Designing a minibinder against a Sphingomonas anti-anti-sigma regulatory factor

This site on the Sphingomonas anti-anti-sigma regulatory factor poses a mixed chemical problem. Its helical surface carries oily side chains right beside acidic and basic ones, so a binder has to cover the former without stranding the latter away from water or a partner.

The target sequence is: MTAEDLRTRLVFAADFEGATEIDASGVESVGQAVLQLLVAANREARQSGQPFSIHNPSPAFVHRVVASRLADEIGLEIEKDDLQ

The starting design, a 94-residue helical minibinder, is: SELDRLERILALIEEFLRAARRLKGRGDRGKARRFIRFLIRFAEDRRIGPREVEVLKRYYREADRYSARDLYEAMISFLRSLRSIIRDRIREAL

In silico complex, binder last:
């Protein structure tokens, strides 16, 4: 997943689908630019009342989000086992 | 890789095609015009189909002269042309 393609997908979902659903199951690595886009998109969705969800997060995705302390900022529910 | 990039672009084009077909009977002219602007930016950012982009820009400028359905048909035609361009580039990369 590149930041450019994610930005395109996020704009499209917000403007033309009215909801954003991100499948993170195949993510092998997550860059800071991608994390910042997800934070911004979640914030905008909350402000506009649109659904925003991240589905099936891979272990790599979860580890990166936890390490960056961004789970609440992107709407990701973290299980207690992921914190140990 | 360039092949990976082209395949990601192709996947986006297919997604936009599905949405344009879905909205053709349901959208208003305002949403259609915004969708056209989005597609123009998408193609220009990736330098795909400059001639096709100029055609779509004409629809954008003159959108009030067309029904929403006609605007979505122009978008579908545009996306099919871009899909063909990308498929050709993928074939050349193999």
């Amino acid at each position: 997943m590149t930041a450019e393609d994610l930005r395109t997908r996020l704009v499209f979902a917000a403007d033309f689908e009215g909801a954003t659903e991100i499948d993170a199951s195949g993510v092998e690595s997550v860059g800071q630019a991608v994390l910042q886009l997800l934070v911004a998109a979640n914030r905008e969705a909350r402000q506009s009342g649109q659904p925003f969800s991240i589905h099936n997060p891979s272990p790599a995705f979860v580890h990166r989000v936890v390490a960056s302390r961004l789970a609440d900022e992107i709407g990701l529910e973290i299980e207690k086992d992921d914190l140990q | 890789s360039e092949l990976d990039r082209l395949e990601r672009i192709l996947a986006l084009i297919e997604e936009f095609l599905r949405a344009a077909r879905r909205l053709k009977g349901r959208g208003d002219r305002g949403k259609a015009r915004r969708f056209i602007r989005f597609l123009i930016r998408f193609a220009e950012d990736r330098r795909i189909g400059p001639r096709e982009v100029e055609v779509l820009k004409r629809y954008y400028r003159e959108a009030d002269r067309y029904s929403a359905r006609d605007l979505y048909e122009a978008m579908i035609s545009f996306l099919r042309s871009l899909r063909s361009i990308i498929r050709d580039r993928i074939r050349e990369a193999l």

Every structure and binding verdict here comes from computation, not experiment.

At the start, the binder's Phe16 and Ala19 on helix 1, with Phe35 and Phe38 on helix 2, surround target Phe12. Helix 2 also covers the target's own Phe16, while binder Arg8 and Arg46 form salt bridges with target Asp5. Each step edits the best design so far and is compared with it, and edits carry forward only where I say so.

Step 1, Phe16Arg in binder helix 1, is predicted to bind far worse. The phenylalanine rests against target Phe12, and with arginine the binder can no longer be placed reliably. The likely cost is trading an aromatic contact for a charge in a nonpolar environment.

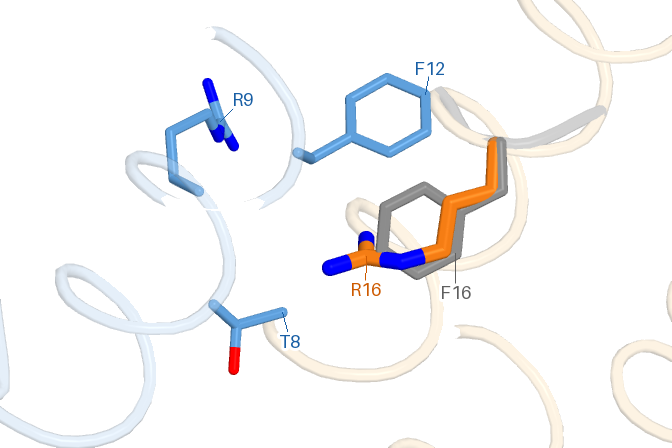
Phe16Arg laid onto the earlier design's pose, with the old side chain gray, the new one orange and target Thr8, Arg9 and Phe12 blue. Only one of the repeated predictions is pictured each time, with dashes for its possible hydrogen bonds; some don't hold up in repeat predictions, and the text doesn't count them.

Step 2, Glu15Arg in helix 1, ranks higher and is kept. The glutamate touches target Phe12 and pairs with target Arg9, but sits near the like charge of target Glu17. Arginine reverses this, bridging to Glu17 while lying near Arg9, and binder Arg22 gains a hydrogen bond to the backbone of target Phe16. Either charge has an unfriendly neighbor, so the Glu17 pairing may simply have the better geometry.

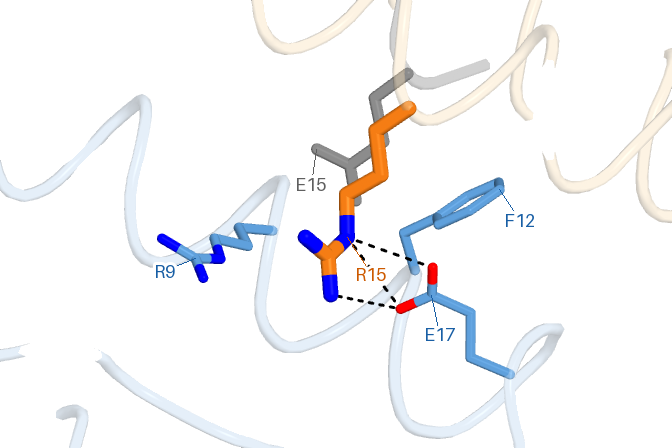
Glu15Arg beside target Arg9, Phe12 and Glu17.

In step 3, Leu12Gln/Arg15Leu/Phe35Val is expected to be a much weaker binder. On helix 1, Leu12 lies against target Asp5 and Arg9, and Arg15 pairs with target Glu17, while Phe35 on helix 2 meets both target phenylalanines. The variant has no trustworthy placement, and this step cannot divide the blame among the edits.

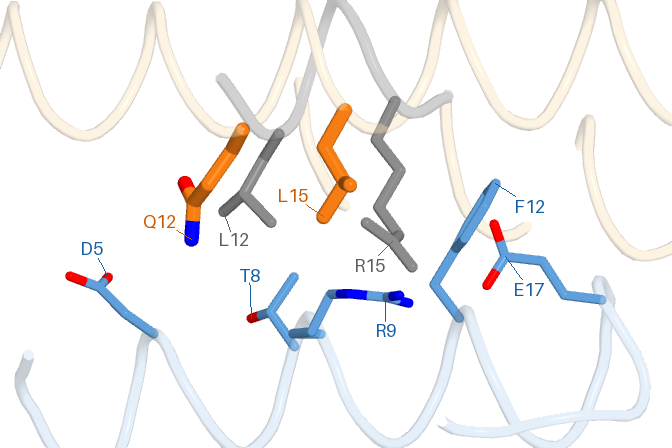
Arg15Leu and Leu12Gln with target Asp5, Thr8, Arg9, Phe12 and Glu17.

Phe16Tyr/Arg34Gln/Phe35Leu, step 4, ranks far lower. All the original side chains touch target Phe12 or Phe16, and the variant's docking is uncertain. An added hydroxyl, a shorter polar chain and a lost ring could each disturb the cover over this aromatic patch.

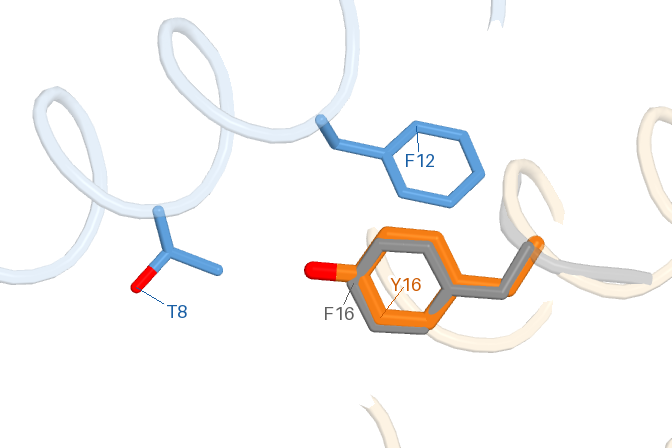
Phe16Tyr laid onto the earlier design's pose, near target Thr8 and Phe12.

Step 5 is Arg8Lys in helix 1, and it is predicted to bind worse. Lysine keeps the charge but loses the salt bridge to target Asp5, perhaps because it lacks the reach and broad hydrogen-bonding head of arginine. Binder Arg46 also loses its bridge to Asp5, and binder Phe42 comes off target Thr8.

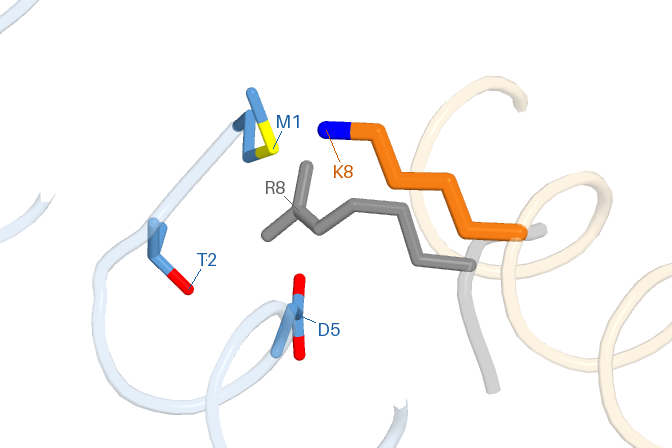
Arg8Lys with target Met1, Thr2 and Asp5.

With Lys31Ile in helix 2, step 6 ranks about the same, so lysine stays. Both side chains lean on target Phe16, which suggests that this contact uses lysine's hydrocarbon stem and has little need of its charge.

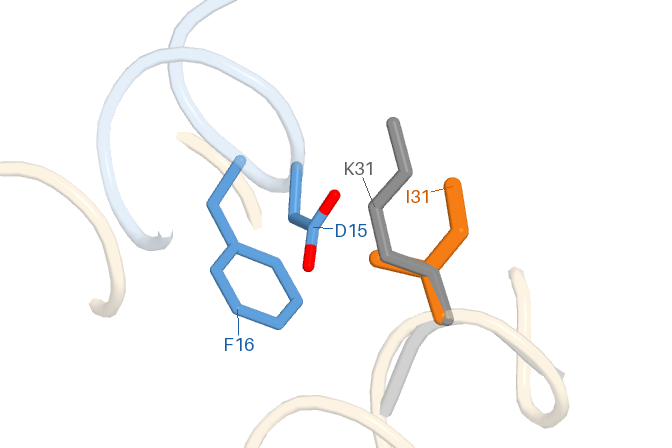
Lys31Ile next to target Asp15 and Phe16.

Step 7, Phe35Val alone, is expected to give a far weaker binder. The ring spans target Phe12 and Phe16 from helix 2, a gap that valine is probably too short to fill, and no dependable complex emerges. This edit could by itself account for the drop in step 3, though that does not clear its companions.

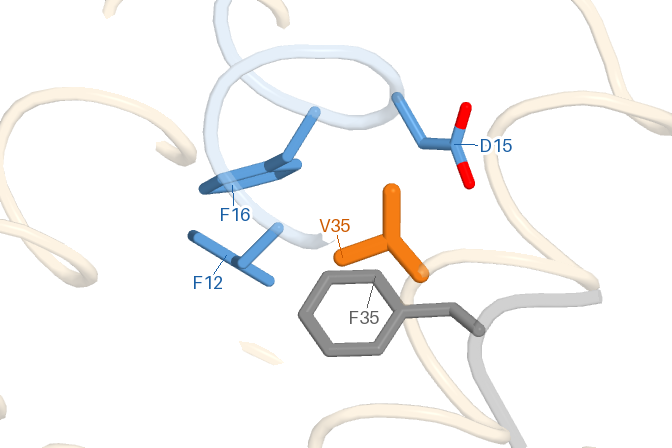
Phe35Val with target Phe12, Asp15 and Phe16.

Step 8 makes Phe16Leu/Ala19Leu/Lys31Leu and ranks much lower. Binder Phe16 and Ala19 originally touch target Phe12, and Lys31 touches target Phe16, but the variant has no settled binding mode. Leucine is hydrophobic, so I suspect shape: a missing ring at position 16, crowding at 19, or both.

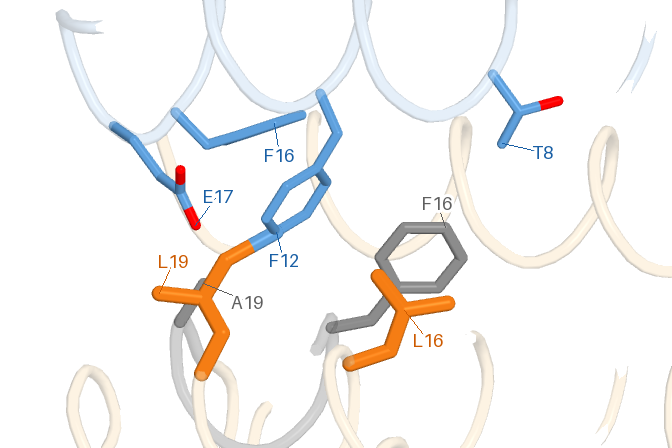
Ala19Leu and Phe16Leu among target Thr8, Phe12, Phe16 and Glu17.

In step 9, Phe42Ser on helix 2 is predicted to bind worse. Phenylalanine sits against target Thr8, which serine only grazes, and binder Leu12 loses contact with target Arg9. Threonine has a methyl group as well as a hydroxyl, and a large nonpolar neighbor plausibly shelters it better.

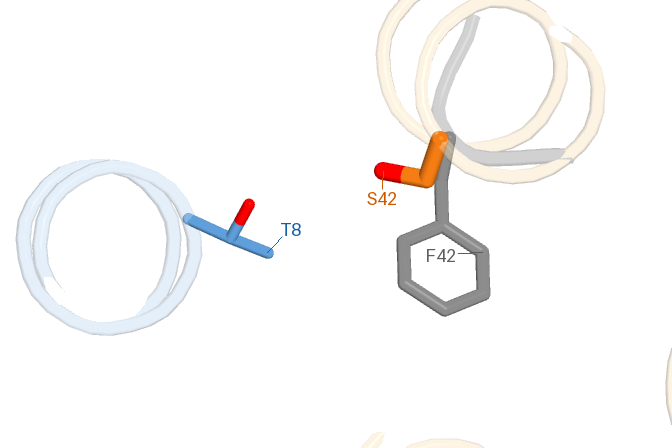
Phe42Ser beside target Thr8.

Phe38Val, step 10, ranks far lower. From helix 2, Phe38 reaches target Thr8, Val11, Phe12 and Phe16, and with valine the binder's position becomes unreliable. A small branched side chain presumably leaves a hollow in the middle of the interface.

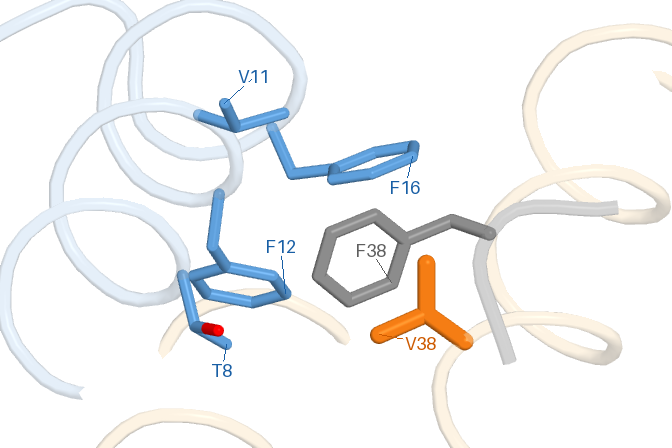
Phe38Val facing target Thr8, Val11, Phe12 and Phe16.

Step 11, Ile13Val/Arg47Gly/Glu73Ala, leaves predicted binding essentially unchanged and is not kept. These positions lie in helix 1, a loop and helix 4, respectively. None has a lasting target contact before or after, which fits the neutral result.

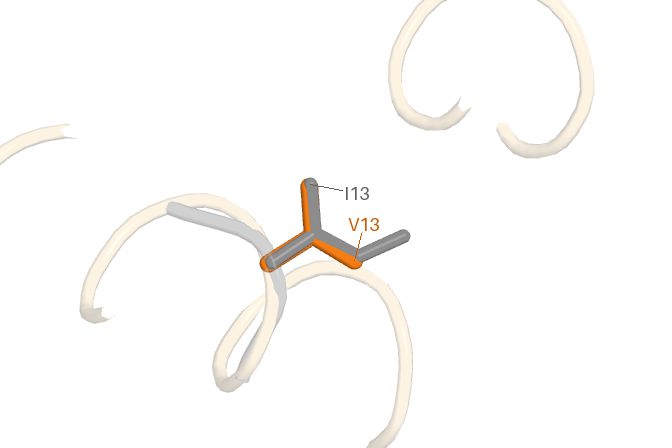
Ile13Val, with no target residue close enough to draw.

For step 12, Arg15Ser/Phe16Leu/Phe42Tyr is expected to be a much weaker binder. The edits remove the charged partner of target Glu17, take a ring away from target Phe12 and add a hydroxyl to the ring beside target Thr8. The new contacts cannot be read with confidence. Phe16Leu is shared with step 8, making it a suspect, but it is not isolated.

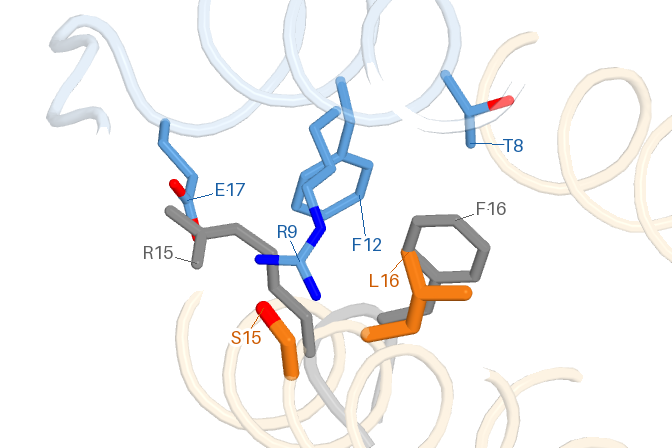
Arg15Ser and Phe16Leu with target Thr8, Arg9, Phe12 and Glu17.

Step 13 puts Leu12Gly/Arg15Glu/Ala19Lys into helix 1 and is predicted to bind far worse. It deletes the side chain touching target Asp5 and Arg9, undoes the pairing with target Glu17 and places a charge where alanine meets target Phe12. Glycine may also loosen the helix. No convincing arrangement results, and any of these could contribute.

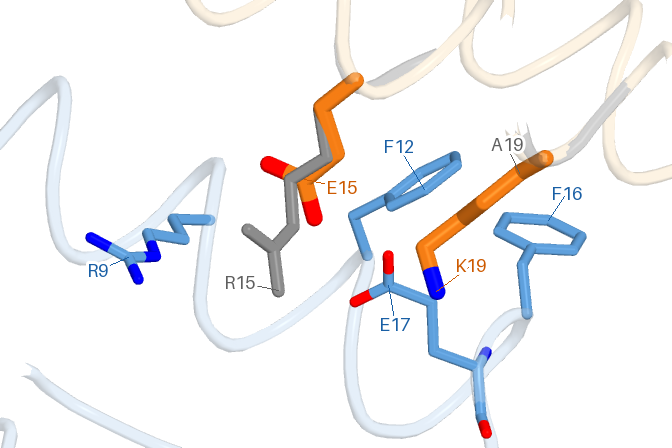
Arg15Glu and Ala19Lys laid onto the earlier design's pose, with target Arg9, Phe12, Phe16 and Glu17.

Step 14, Leu12His in helix 1, is expected to be a stronger binder and becomes the best design so far. Leucine only rests against target Asp5 and Arg9, whereas histidine touches Asp5 and Thr8 and hydrogen-bonds to Asp5. A polar ring seems to suit this polar end of the site, even though binder Arg46 gives up its salt bridge with Asp5.

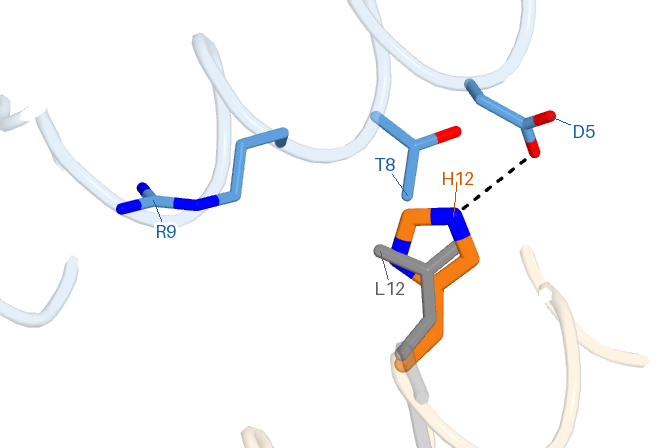
Leu12His with target Asp5, Thr8 and Arg9.

In step 15, Leu6Ala/Ala19Val/Gly30Ala is predicted to bind better, and all three edits carry forward. Val19 keeps alanine's contact with target Phe12 and extends to target Glu17. Positions 6 in helix 1 and 30 in helix 2 have no stable target contact either way, although alanine favors a helix more than glycine does. Binder Arg5 gains a salt bridge with target Glu4, while binder Arg22 loses its hydrogen bond to the target backbone. Snugger packing at 19 is plausible, but the credit belongs to the set.

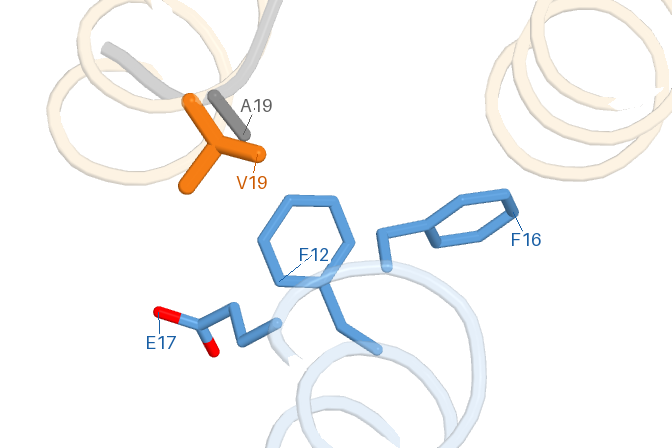
Ala19Val near target Phe12, Phe16 and Glu17.

Phe38Ile, step 16, ranks far lower. Isoleucine still touches target Phe12 and Phe16 but misses Val11. Binder Arg34 also leaves target Phe16, and binder Arg46 moves its salt bridge from target Glu4 to Asp5. Together with the valine result, this suggests that position 38 needs the breadth of a ring as well as hydrophobicity.

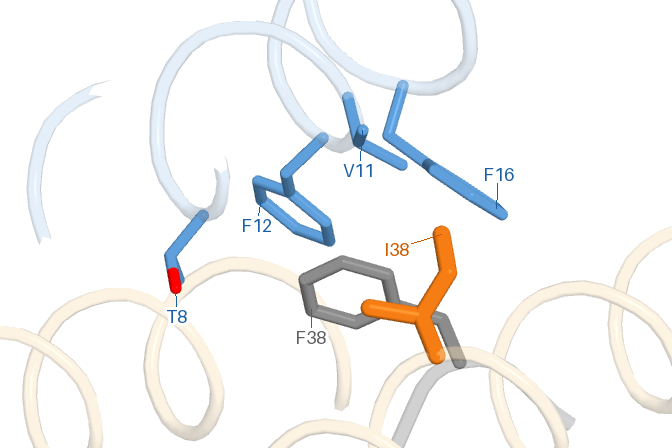
Phe38Ile facing target Thr8, Val11, Phe12 and Phe16.

Step 17, Leu23Ala/Arg34Met/Phe42Tyr, is predicted to bind much worse. Position 23 in helix 1 loses a faint contact with target Phe16, while Met34 and Tyr42 retain their predecessors' contacts with target Phe16 and Thr8. Binder Val19 now reaches target Phe16, Phe38 reaches target Thr8, and Lys31 hydrogen-bonds to the backbone of target Asp15. However, binder Arg5 loses its bridge to target Glu4, and target Asp5 loses both its packing with Arg8 and its hydrogen bond from His12. Those losses may outweigh the gains, but the contacts do not reveal which edit is responsible.

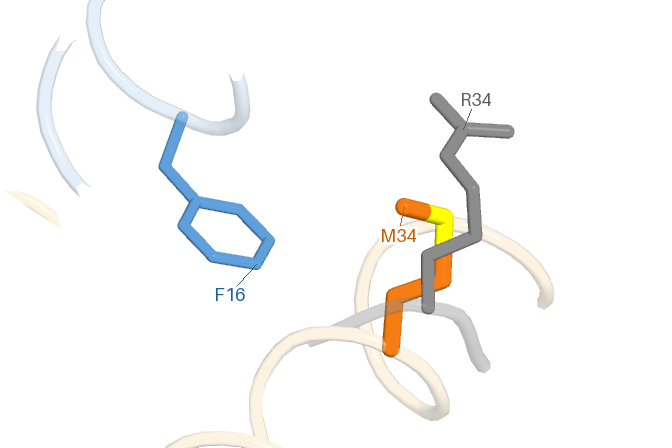
Arg34Met beside target Phe16.

With Leu23Thr, step 18 ranks about level, and leucine stays. The glancing contact with target Phe16 disappears, as does binder Lys31's contact with that ring, so both appear to be peripheral.

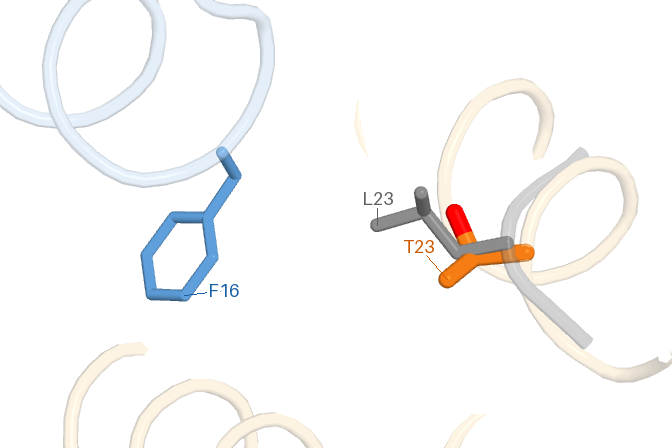
Leu23Thr near target Phe16.

Step 19, Arg8Lys/Phe35Asp/Arg41Asn, is expected to be a far weaker binder. Arg8 pairs with target Asp5, Phe35 covers both target phenylalanines, and Arg41 on helix 2 has no persistent target contact. The variant cannot be docked with any certainty. A carboxylate against the aromatic patch is probably costly, and Arg8Lys already ranks lower by itself, but their shares are unresolved.

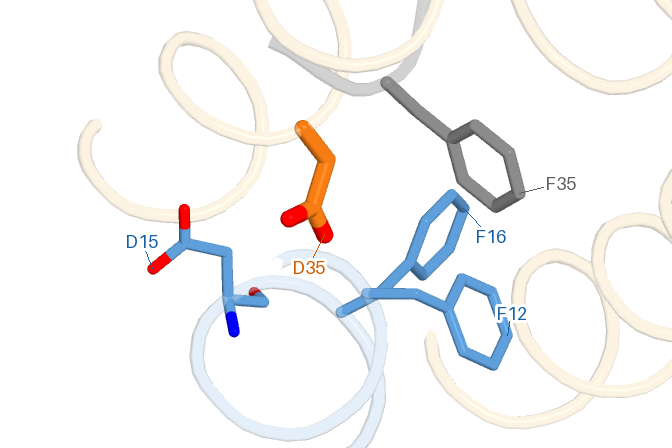
Phe35Asp with target Phe12, Asp15 and Phe16.

The best design overall comes from step 15. It carries Leu6Ala/Leu12His/Glu15Arg/Ala19Val/Gly30Ala, has a confidently modelled interface and is predicted to bind far better than the start.

Its sequence is: SELDRAERILAHIERFLRVARRLKGRGDRAKARRFIRFLIRFAEDRRIGPREVEVLKRYYREADRYSARDLYEAMISFLRSLRSIIRDRIREAL

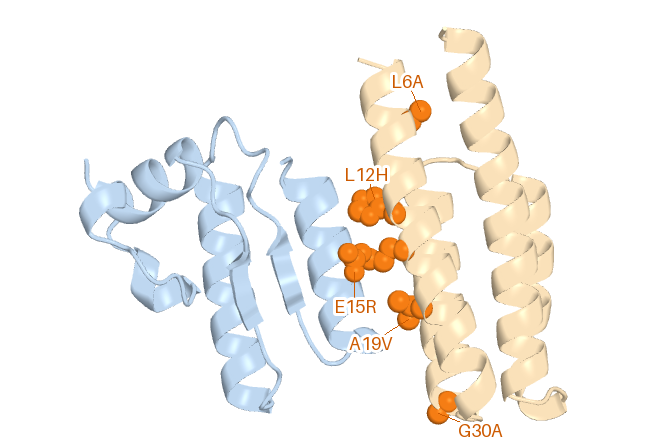
The whole final complex, with the target pale blue, the binder pale orange and side chains that differ from the start as orange spheres.

Against this target, the predictions favor an aromatic core of binder Phe16, Phe35 and Phe38 around target Phe12, with the latter two also covering target Phe16. The case for a large ring is clearest at 35 and 38, where smaller hydrophobic residues rank far lower as single edits. At binder position 16, only arginine is tested alone. Around that core, the predictions favor phenylalanine at 42 over target Thr8 and a small nonpolar residue at 19, while positions 23 and 31 tolerate the single edits tried.

At the polar edges, the favored binder residues are Arg8 and His12 for target Asp5, and Arg15 for target Glu17, with Arg5 and Arg46 pairing with target Glu4 in the final model. The predictions argue against shrinking the core rings, putting charges among them, or assuming that lysine can stand in for arginine at position 8.